The target is small ribosomal subunit protein bS20 from Cyanobacteriota.

Target sequence: MANNNSAKKRIQIAERNRIQNRTYKSAMRTLMKRCFEACGAYSEKPSEDAKKDIQNSMNDAFSKIDKAVKTGVLHRNTGANQKSRLTSVVKKTIEPVVK

Starting nanobody (numbered sequentially along the chain): DVQLVESGGGLVQAGGSLRLSCAASGFTFDNGVQAWGRQAPGKGREWVSGILEDIKVIAYASSVKGRFTISRDNAKNTLYLQMNNLKPEDTALYYCARVVANGPDADKYWGQGTQVTVSS

The predicted pose of the binder on its target:
Amino acid sequence: MANNNSAKKRIQIAERNRIQNRTYKSAMRTLMKRCFEACGAYSEKPSEDAKKDIQNSMNDAFSKIDKAVKTGVLHRNTGANQKSRLTSVVKKTIEPVVK
Amino acid sequence: DVQLVESGGGLVQAGGSLRLSCAASGFTFDNGVQAWGRQAPGKGREWVSGILEDIKVIAYASSVKGRFTISRDNAKNTLYLQMNNLKPEDTALYYCARVVANGPDADKYWGQGTQVTVSS
């Protein structure tokens, strides 16, 4: 048999990563959904208050993405892709015509 | 050493409520993940809810979202799970877990659990 201590460590690390990844993935889906819902509300009834809601929800998501990258929860490239998706939807919502 | 002790389980009728507690010692909540998991008879472990301390996010499994609420009391170093509108499917051994990125090898991720039984 191979080194049982090494196999036990790998099982513990995998379980640790699964819990962390599950928690982050679920939380991020909720934060992005909040931002997308704010975009929908703005499209339906544009106002300065609705625009502030978009900005606040996007800033909250960006802050969480940045912290996740800094702490190693999330790879830098994945963080950049998530930010780009949020930015694209927000831009299309607020600036649907030529800027 | 890290110790996690769950309490608050019991027998409850469907639709009822329970509040689970997880008393922690041997660490402070300053980074990592605090989580609740459960294991029903004959099934694998299922993640229920978690807090990512480093980035201040909370998450729930879809099967419990809207019914369960995770929270903490930092002064008491205790993690909570408020369980409302309980269903027979929620019957399981509930355990808390702590995960740190830089913690000691073979961290004691899990408590021994507290039994929740939901009768119809």

All structures here are predicted, and each effect comes from comparing computed interfaces, so nothing has been measured.

The first step combines Asn102→His and Lys108→Leu in the binder's CDR3, and the pair is predicted to bind better. Position 102 has no stable contact before or after. Lys108 has none either, but leucine settles against the target's Glu15, while binder Trp47 loses its packing with target Ser26. The leucine looks like the useful change, although this step cannot separate the two. Both go into the running best.

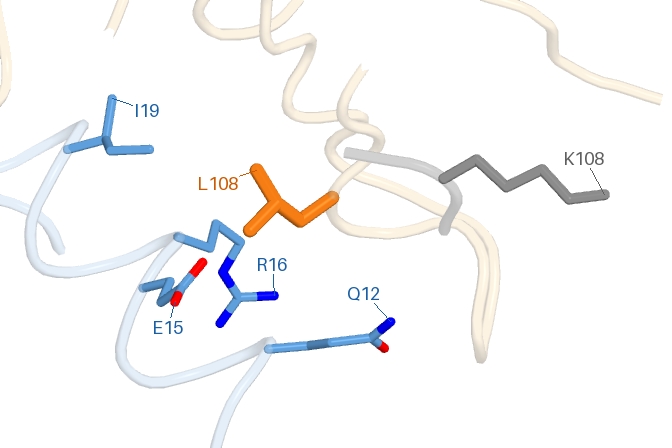
Lys108→Leu near target Gln12, Glu15, Arg16 and Ile19, with the old binder laid onto the new pose (old side chain gray, new one orange, target residues blue). These views use one predicted model apiece and draw its polar contacts as dashes; the discussion ignores those that don't recur across predictions.

Next come Gly50→Lys and Val57→Thr in CDR2, and predicted affinity is far lower. In the running best, Gly50 grazes the target's Thr23, and Val57 rests on its Ala27 and Lys64. The variant cannot be placed reliably, so there are no new contacts to read. Lysine may not fit where glycine sat, and threonine puts a hydroxyl into a nonpolar contact. Either could be responsible.

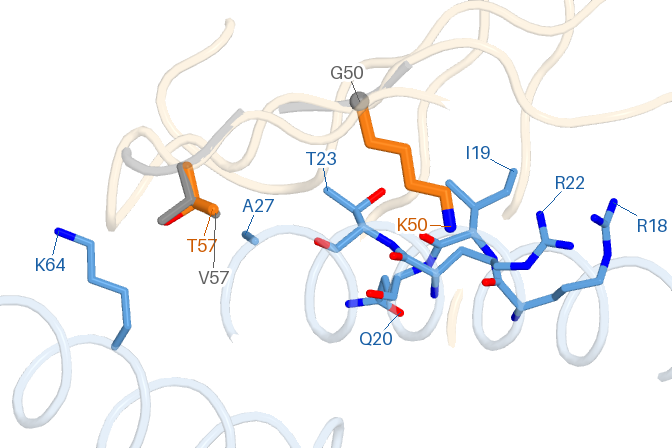
Gly50→Lys and Val57→Thr overlaid on the earlier pose, with target residues including Thr23, Ala27 and Lys64.

With Val33→Phe in CDR1 and Ile55→Phe in CDR2, the design underperforms badly in silico. Val33 normally lies against target Gln20. Ile55 sits among target Tyr24, Lys64 and Lys67, with a backbone hydrogen bond to Lys64. No convincing complex emerges with the phenylalanines, which suggests that at least one site lacks room for a ring.

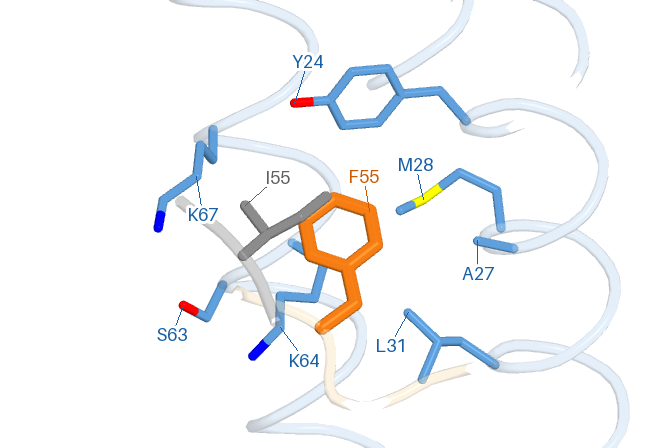
Ile55→Phe among target residues including Tyr24, Lys64 and Lys67.

Lys56→Gly in CDR2 and Asp107→Pro in CDR3 together make the modelled interaction stronger. The old residues only brush the target's Lys64 and Arg16, respectively, and neither replacement holds a contact at this stage. Elsewhere, binder Arg45 and Trp47 gain packing with target Glu15 and Ser26, while the losses include Ile55's backbone hydrogen bond. Removing a lysine near another lysine may ease repulsion, and proline may stiffen CDR3, but the contacts don't settle it. Both mutations are carried forward.

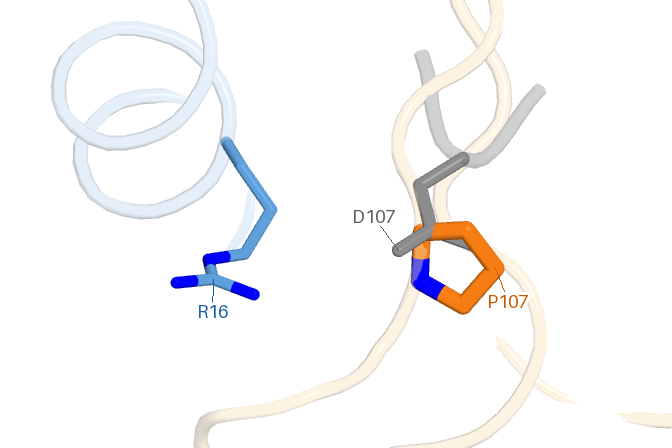
Asp107→Pro shown with the target's Arg16.

Leu108→Asn, alone in CDR3, is predicted to be very damaging. By now the leucine lies across the target's Gln12, Glu15 and Arg16, and asparagine exchanges that packing for a hydrogen bond to the Gln12 backbone. Even a salt bridge gained between binder Asp105 and target Lys9 doesn't make up the difference. Long polar side chains have nonpolar stems, and the likely lesson is that this stretch of helix favors a hydrophobic partner that covers them.

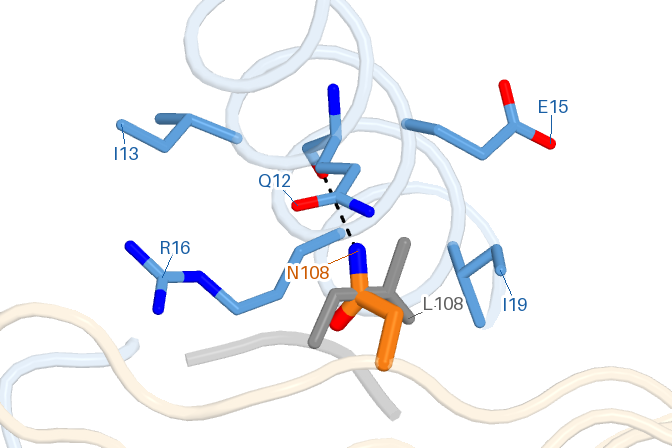
Leu108→Asn beside target Gln12, Ile13, Glu15, Arg16 and Ile19.

Gly50→Asn in CDR2 is predicted to bind much worse. The glycine's light touch on target Thr23 gives way to a complex with no dependable arrangement. Because this mutation comes alone, it shows that position 50 is sensitive in itself. Glycine probably contributes by leaving space for the target helix.

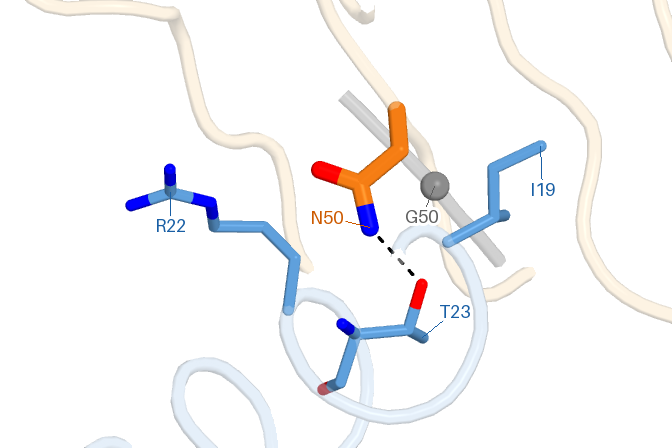
Gly50→Asn with target Ile19, Arg22 and Thr23.

The following step tries Gly50→Glu, and the modelled interaction gets far weaker. Again the binder finds no trustworthy pose. An acid might seem a reasonable partner for the target's nearby Arg22, but variants with positive, neutral and negative side chains here have all fared alike. That points to crowding near target Thr23 more than to charge.

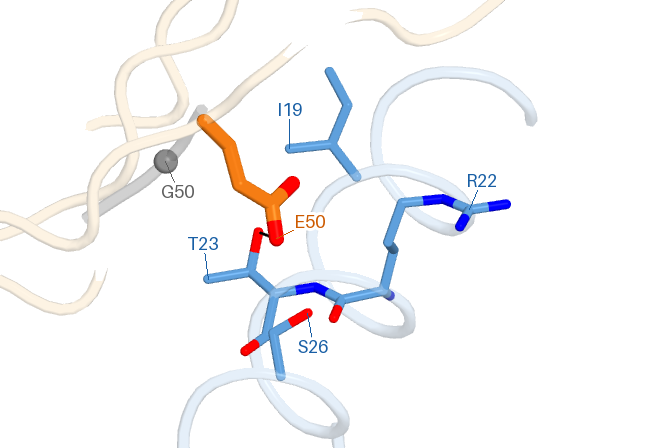
Gly50→Glu with target Ile19, Arg22, Thr23 and Ser26.

His102→Tyr and Ala106→Val, both in CDR3, are predicted to be tolerated, with no real change. In the running best, His102 now hydrogen-bonds to target Tyr24 and packs against it and Val73. Tyrosine gives up Tyr24 and leans on the target's Thr71 and Val73, plausibly an even trade. Position 106 bonds to target Arg16 through its backbone, which valine preserves. Neither mutation is kept.

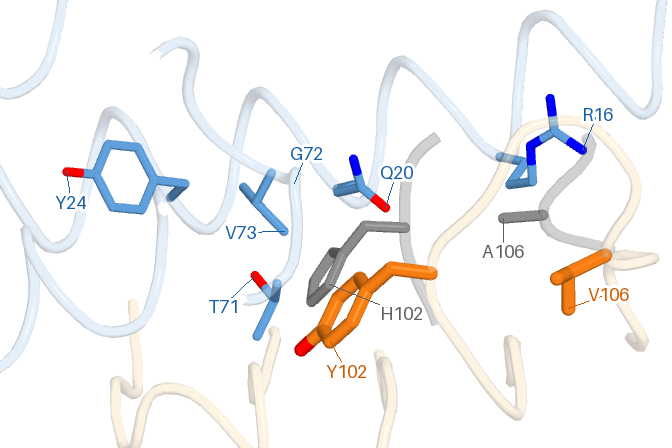
His102→Tyr and Ala106→Val with target residues including Arg16, Tyr24, Thr71 and Val73.

Val99→Ile in CDR3 leaves predicted affinity about where it was. Valine touches the target's Arg16 and Gln20. Isoleucine keeps only Arg16, while binder Val33 picks up Gln20. The interface seems to absorb the extra carbon by redistributing its packing, and the running best retains valine.

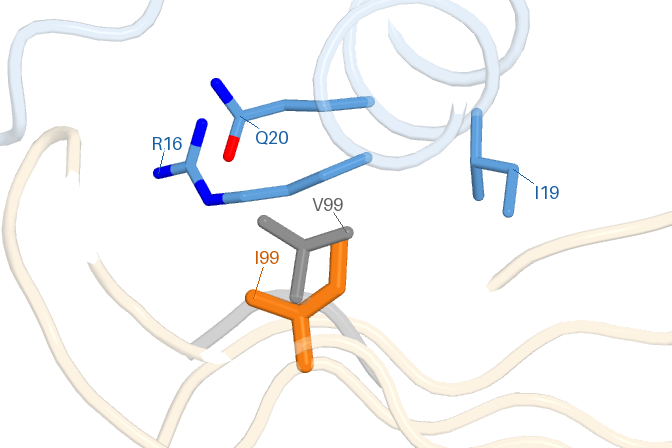
Val99→Ile next to target Arg16, Ile19 and Gln20.

With Asp105→Tyr in CDR3, the binder is predicted to bind worse. Both residues make only glancing contact with target Arg16, so direct contacts explain little. A negative charge may be useful near that arginine even without a salt bridge, and tyrosine would forfeit the attraction.

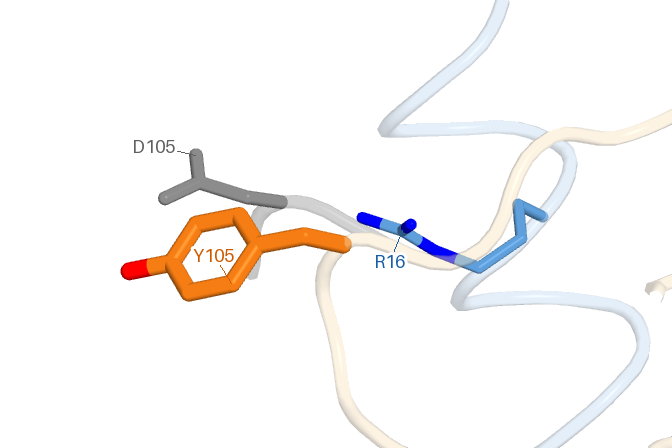
Asp105→Tyr and the target's Arg16.

The CDR3 pair His102→Ser and Asp105→Thr underperforms in silico. Serine only skims the target's Gln20, Tyr24 and Thr71, losing histidine's hydrogen bond and packing, and binder Asp54 loses its hydrogen bond to Thr71. Threonine stays at the fringe of target Arg16, without aspartate's charge. The cost could come from the missing ring, the missing charge or both.

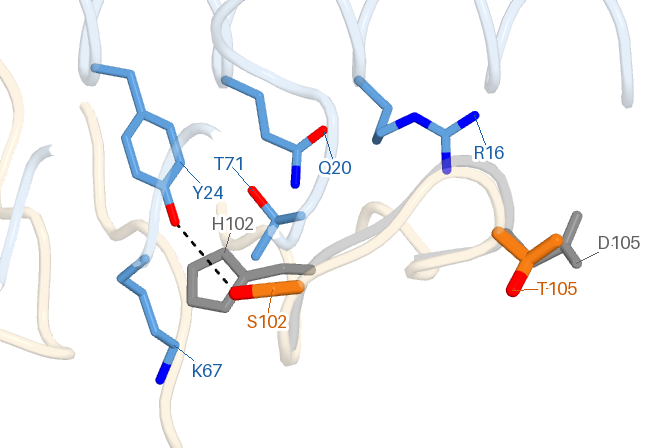
His102→Ser and Asp105→Thr, with the old binder laid onto the new pose, near target residues including Arg16, Tyr24 and Thr71.

When Asp54→Glu in CDR2 is combined with His102→Asp in CDR3, predicted affinity is lower. Glutamate still lies against the target's Thr71 and Val73 but no longer hydrogen-bonds to Thr71, perhaps because it is too long. Asp102 keeps none of histidine's hold on target Tyr24 and Val73. Binder Ala35 and Ala97 gain contact with target Ile19, which apparently doesn't compensate.

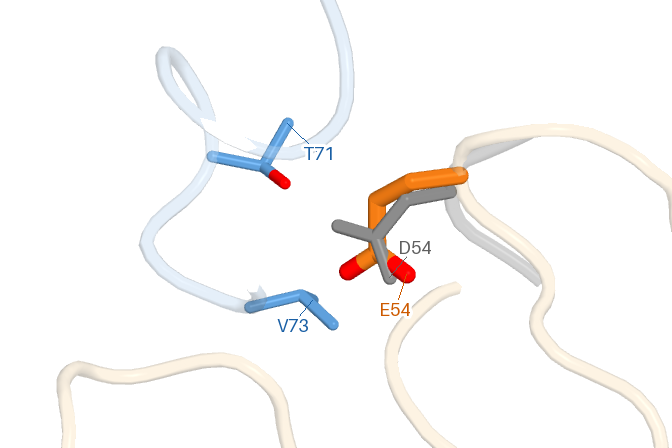
Asp54→Glu beside target Thr71 and Val73.

Ile55→Leu in CDR2 makes the modelled interaction weaker. Isoleucine fits against the target's Lys64, Lys67 and Ala68, and leucine keeps the latter two while swapping Lys64 for Tyr24. Binder Leu52 also comes away from target Ala27 and Val73. Since the two side chains are isomers, this site appears to care about branching as well as hydrophobicity.

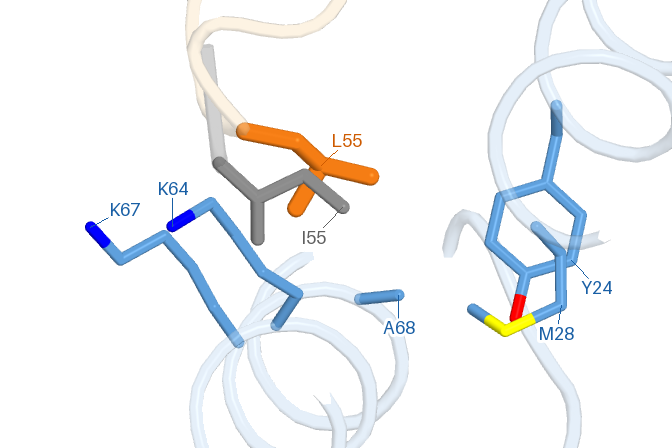
Ile55→Leu among target Tyr24, Met28, Lys64, Lys67 and Ala68.

Ile58→Thr in CDR2 with Leu108→Glu in CDR3 is predicted to be severely damaging. Ile58 only just reaches target Thr30, whereas Leu108 covers the target's Gln12, Glu15 and Arg16. The variant has no reliable docked position. Glutamate is the likelier culprit, since it removes a leucine already shown to matter and would put a negative charge beside Glu15, but Ile58→Thr is never tested alone.

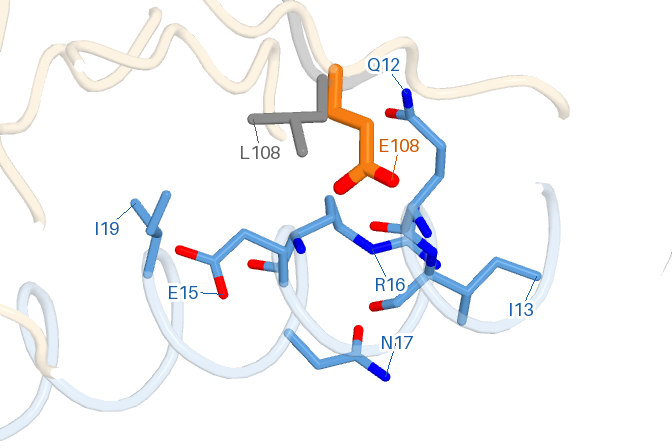
Leu108→Glu overlaid on the earlier pose, with target residues including Gln12, Glu15 and Arg16.

After Ala59→Leu in CDR2, predicted affinity is much lower. Alanine sits directly against target Ser26, and with leucine the prediction no longer settles on a credible complex. As at position 50, the simplest reading is that the helix passes too close for a bigger side chain.

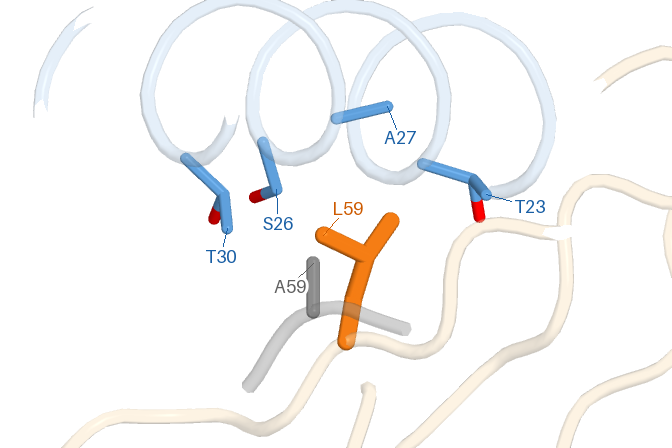
Ala59→Leu with target Thr23, Ser26, Ala27 and Thr30.

Gly32→Asp in CDR1 outperforms the running best in silico by a wide margin. Glycine has no lasting contact, and aspartate only brushes the target's Arg16 and Gln20, but the pose shifts. Binder Val33 moves from target Thr23 to Gln20, and Leu52 gains target Gln20 and Thr23 while leaving Ala27. Attraction to Arg16 may help reseat the binder, or replacing glycine may steady the loop; the aspartate's own contacts are too slight to explain so large an effect. The mutation joins the running best.

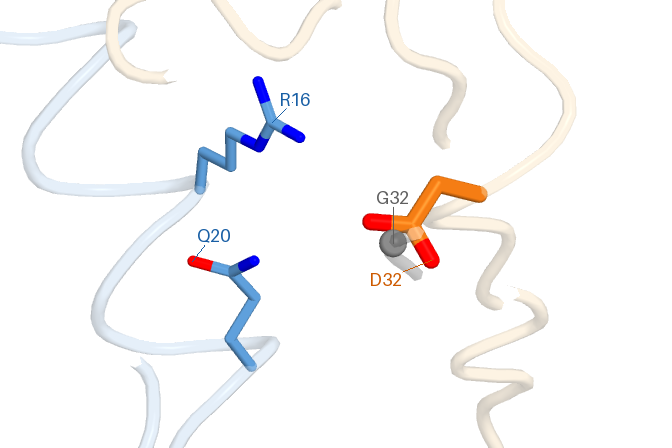
Gly32→Asp with target Arg16 and Gln20.

Gly56→Glu and Ala59→Thr, both in CDR2, are predicted to bind far worse as a pair. Position 56 remains at the edge of target Lys64. Ala59 now nestles against the target's Thr23, Ser26 and Ala27, and threonine loses Thr23 while adding a hydrogen bond to Ser26. The pose moves, giving binder Asp32 hydrogen bonds to target Gln20 and Tyr24 but costing Leu52 and Ile55 some packing. Threonine may be wedging the surfaces out of register, though the glutamate could contribute too.

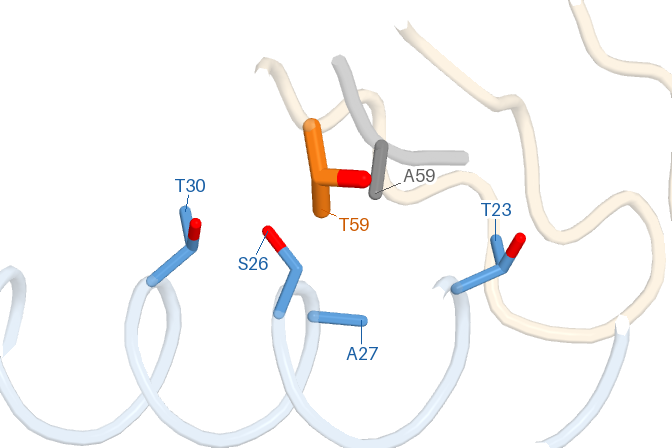
Ala59→Thr beside target Thr23, Ser26, Ala27 and Thr30.

With Phe29→Tyr and Ala35→Tyr in CDR1, the modelled interaction gets weaker. Position 29 has no consistent contact in either form. Tyr35 packs against target Ile19, which alanine hardly reaches, but binder Trp110 loses its own contact with that residue. The new ring may simply displace a better partner.

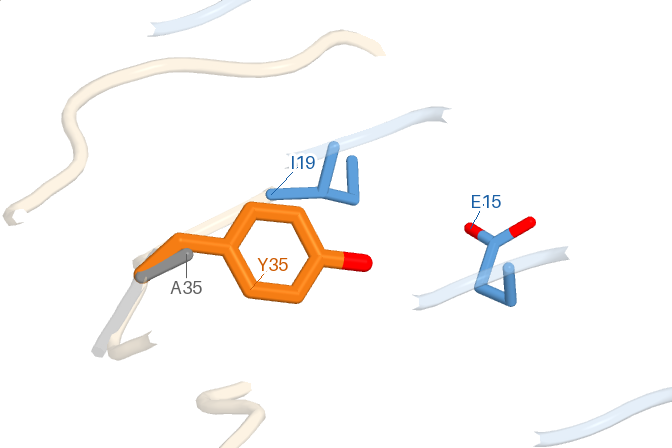
Ala35→Tyr with target Glu15 and Ile19.

Leu52→Asn in CDR2 and Pro104→Asp in CDR3 underperform heavily in silico. Leucine spans the target's Gln20, Thr23 and Tyr24, whereas asparagine manages only a faint contact with its Val73. Position 104 stays marginal to target Arg16, and a new hydrogen bond from binder Trp110 to target Glu15 doesn't rescue the design. Lost hydrophobic packing is the most visible explanation, although removing proline could also loosen CDR3.

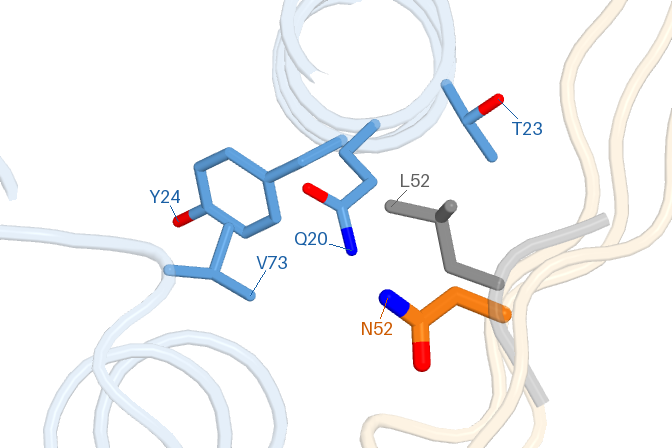
Leu52→Asn among target Gln20, Thr23, Tyr24 and Val73.

The best design overall carries Gly32→Asp, Lys56→Gly, Asn102→His, Asp107→Pro and Lys108→Leu. It is predicted to bind far better than the starting nanobody, and its interface is modelled with confidence.

Final sequence: DVQLVESGGGLVQAGGSLRLSCAASGFTFDNDVQAWGRQAPGKGREWVSGILEDIGVIAYASSVKGRFTISRDNAKNTLYLQMNNLKPEDTALYYCARVVAHGPDAPLYWGQGTQVTVSS

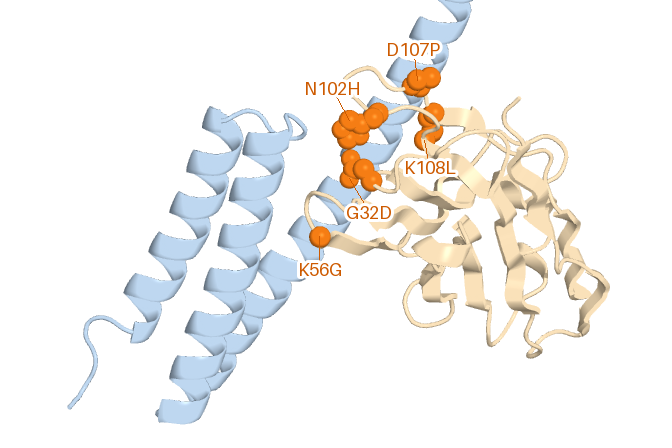
The whole final complex, with the target pale blue, the binder pale orange and the side chains that differ from the start as orange spheres.

For this target, the predictions favor hydrophobic side chains laid along its helices, even over polar residues. Binder Leu108 covers target Glu15, Arg16 and Ile19, and Leu52 covers Gln20, Thr23 and Tyr24. Ile55, preferred over leucine, meets target Lys64, Lys67, Ala68 and Val73. The binder's Val33, Val57, Val99 and Trp110 fill out the surface, while framework Trp47 lies along the target from Ile19 to Ser26 and hydrogen-bonds to Thr23.

Where the helix comes closest, the predictions favor very small binder residues, Gly50 and Ala59. They also favor aspartates at 32 and 105 near target Arg16, which takes backbone hydrogen bonds from binder Gly103 and Ala106. A ring at 102 and the Gly56/Pro107 combination look useful as well, though that evidence comes only from paired mutations.

The changes to avoid are added bulk at 50 or 59, a polar residue at 108 and loss of the acid at 105. Paired steps also argue against a polar residue at 52 and aromatic rings at 33, 35 or 55. Be especially wary of trading packing for a hydrogen bond, since several variants that do so have much lower predicted affinity.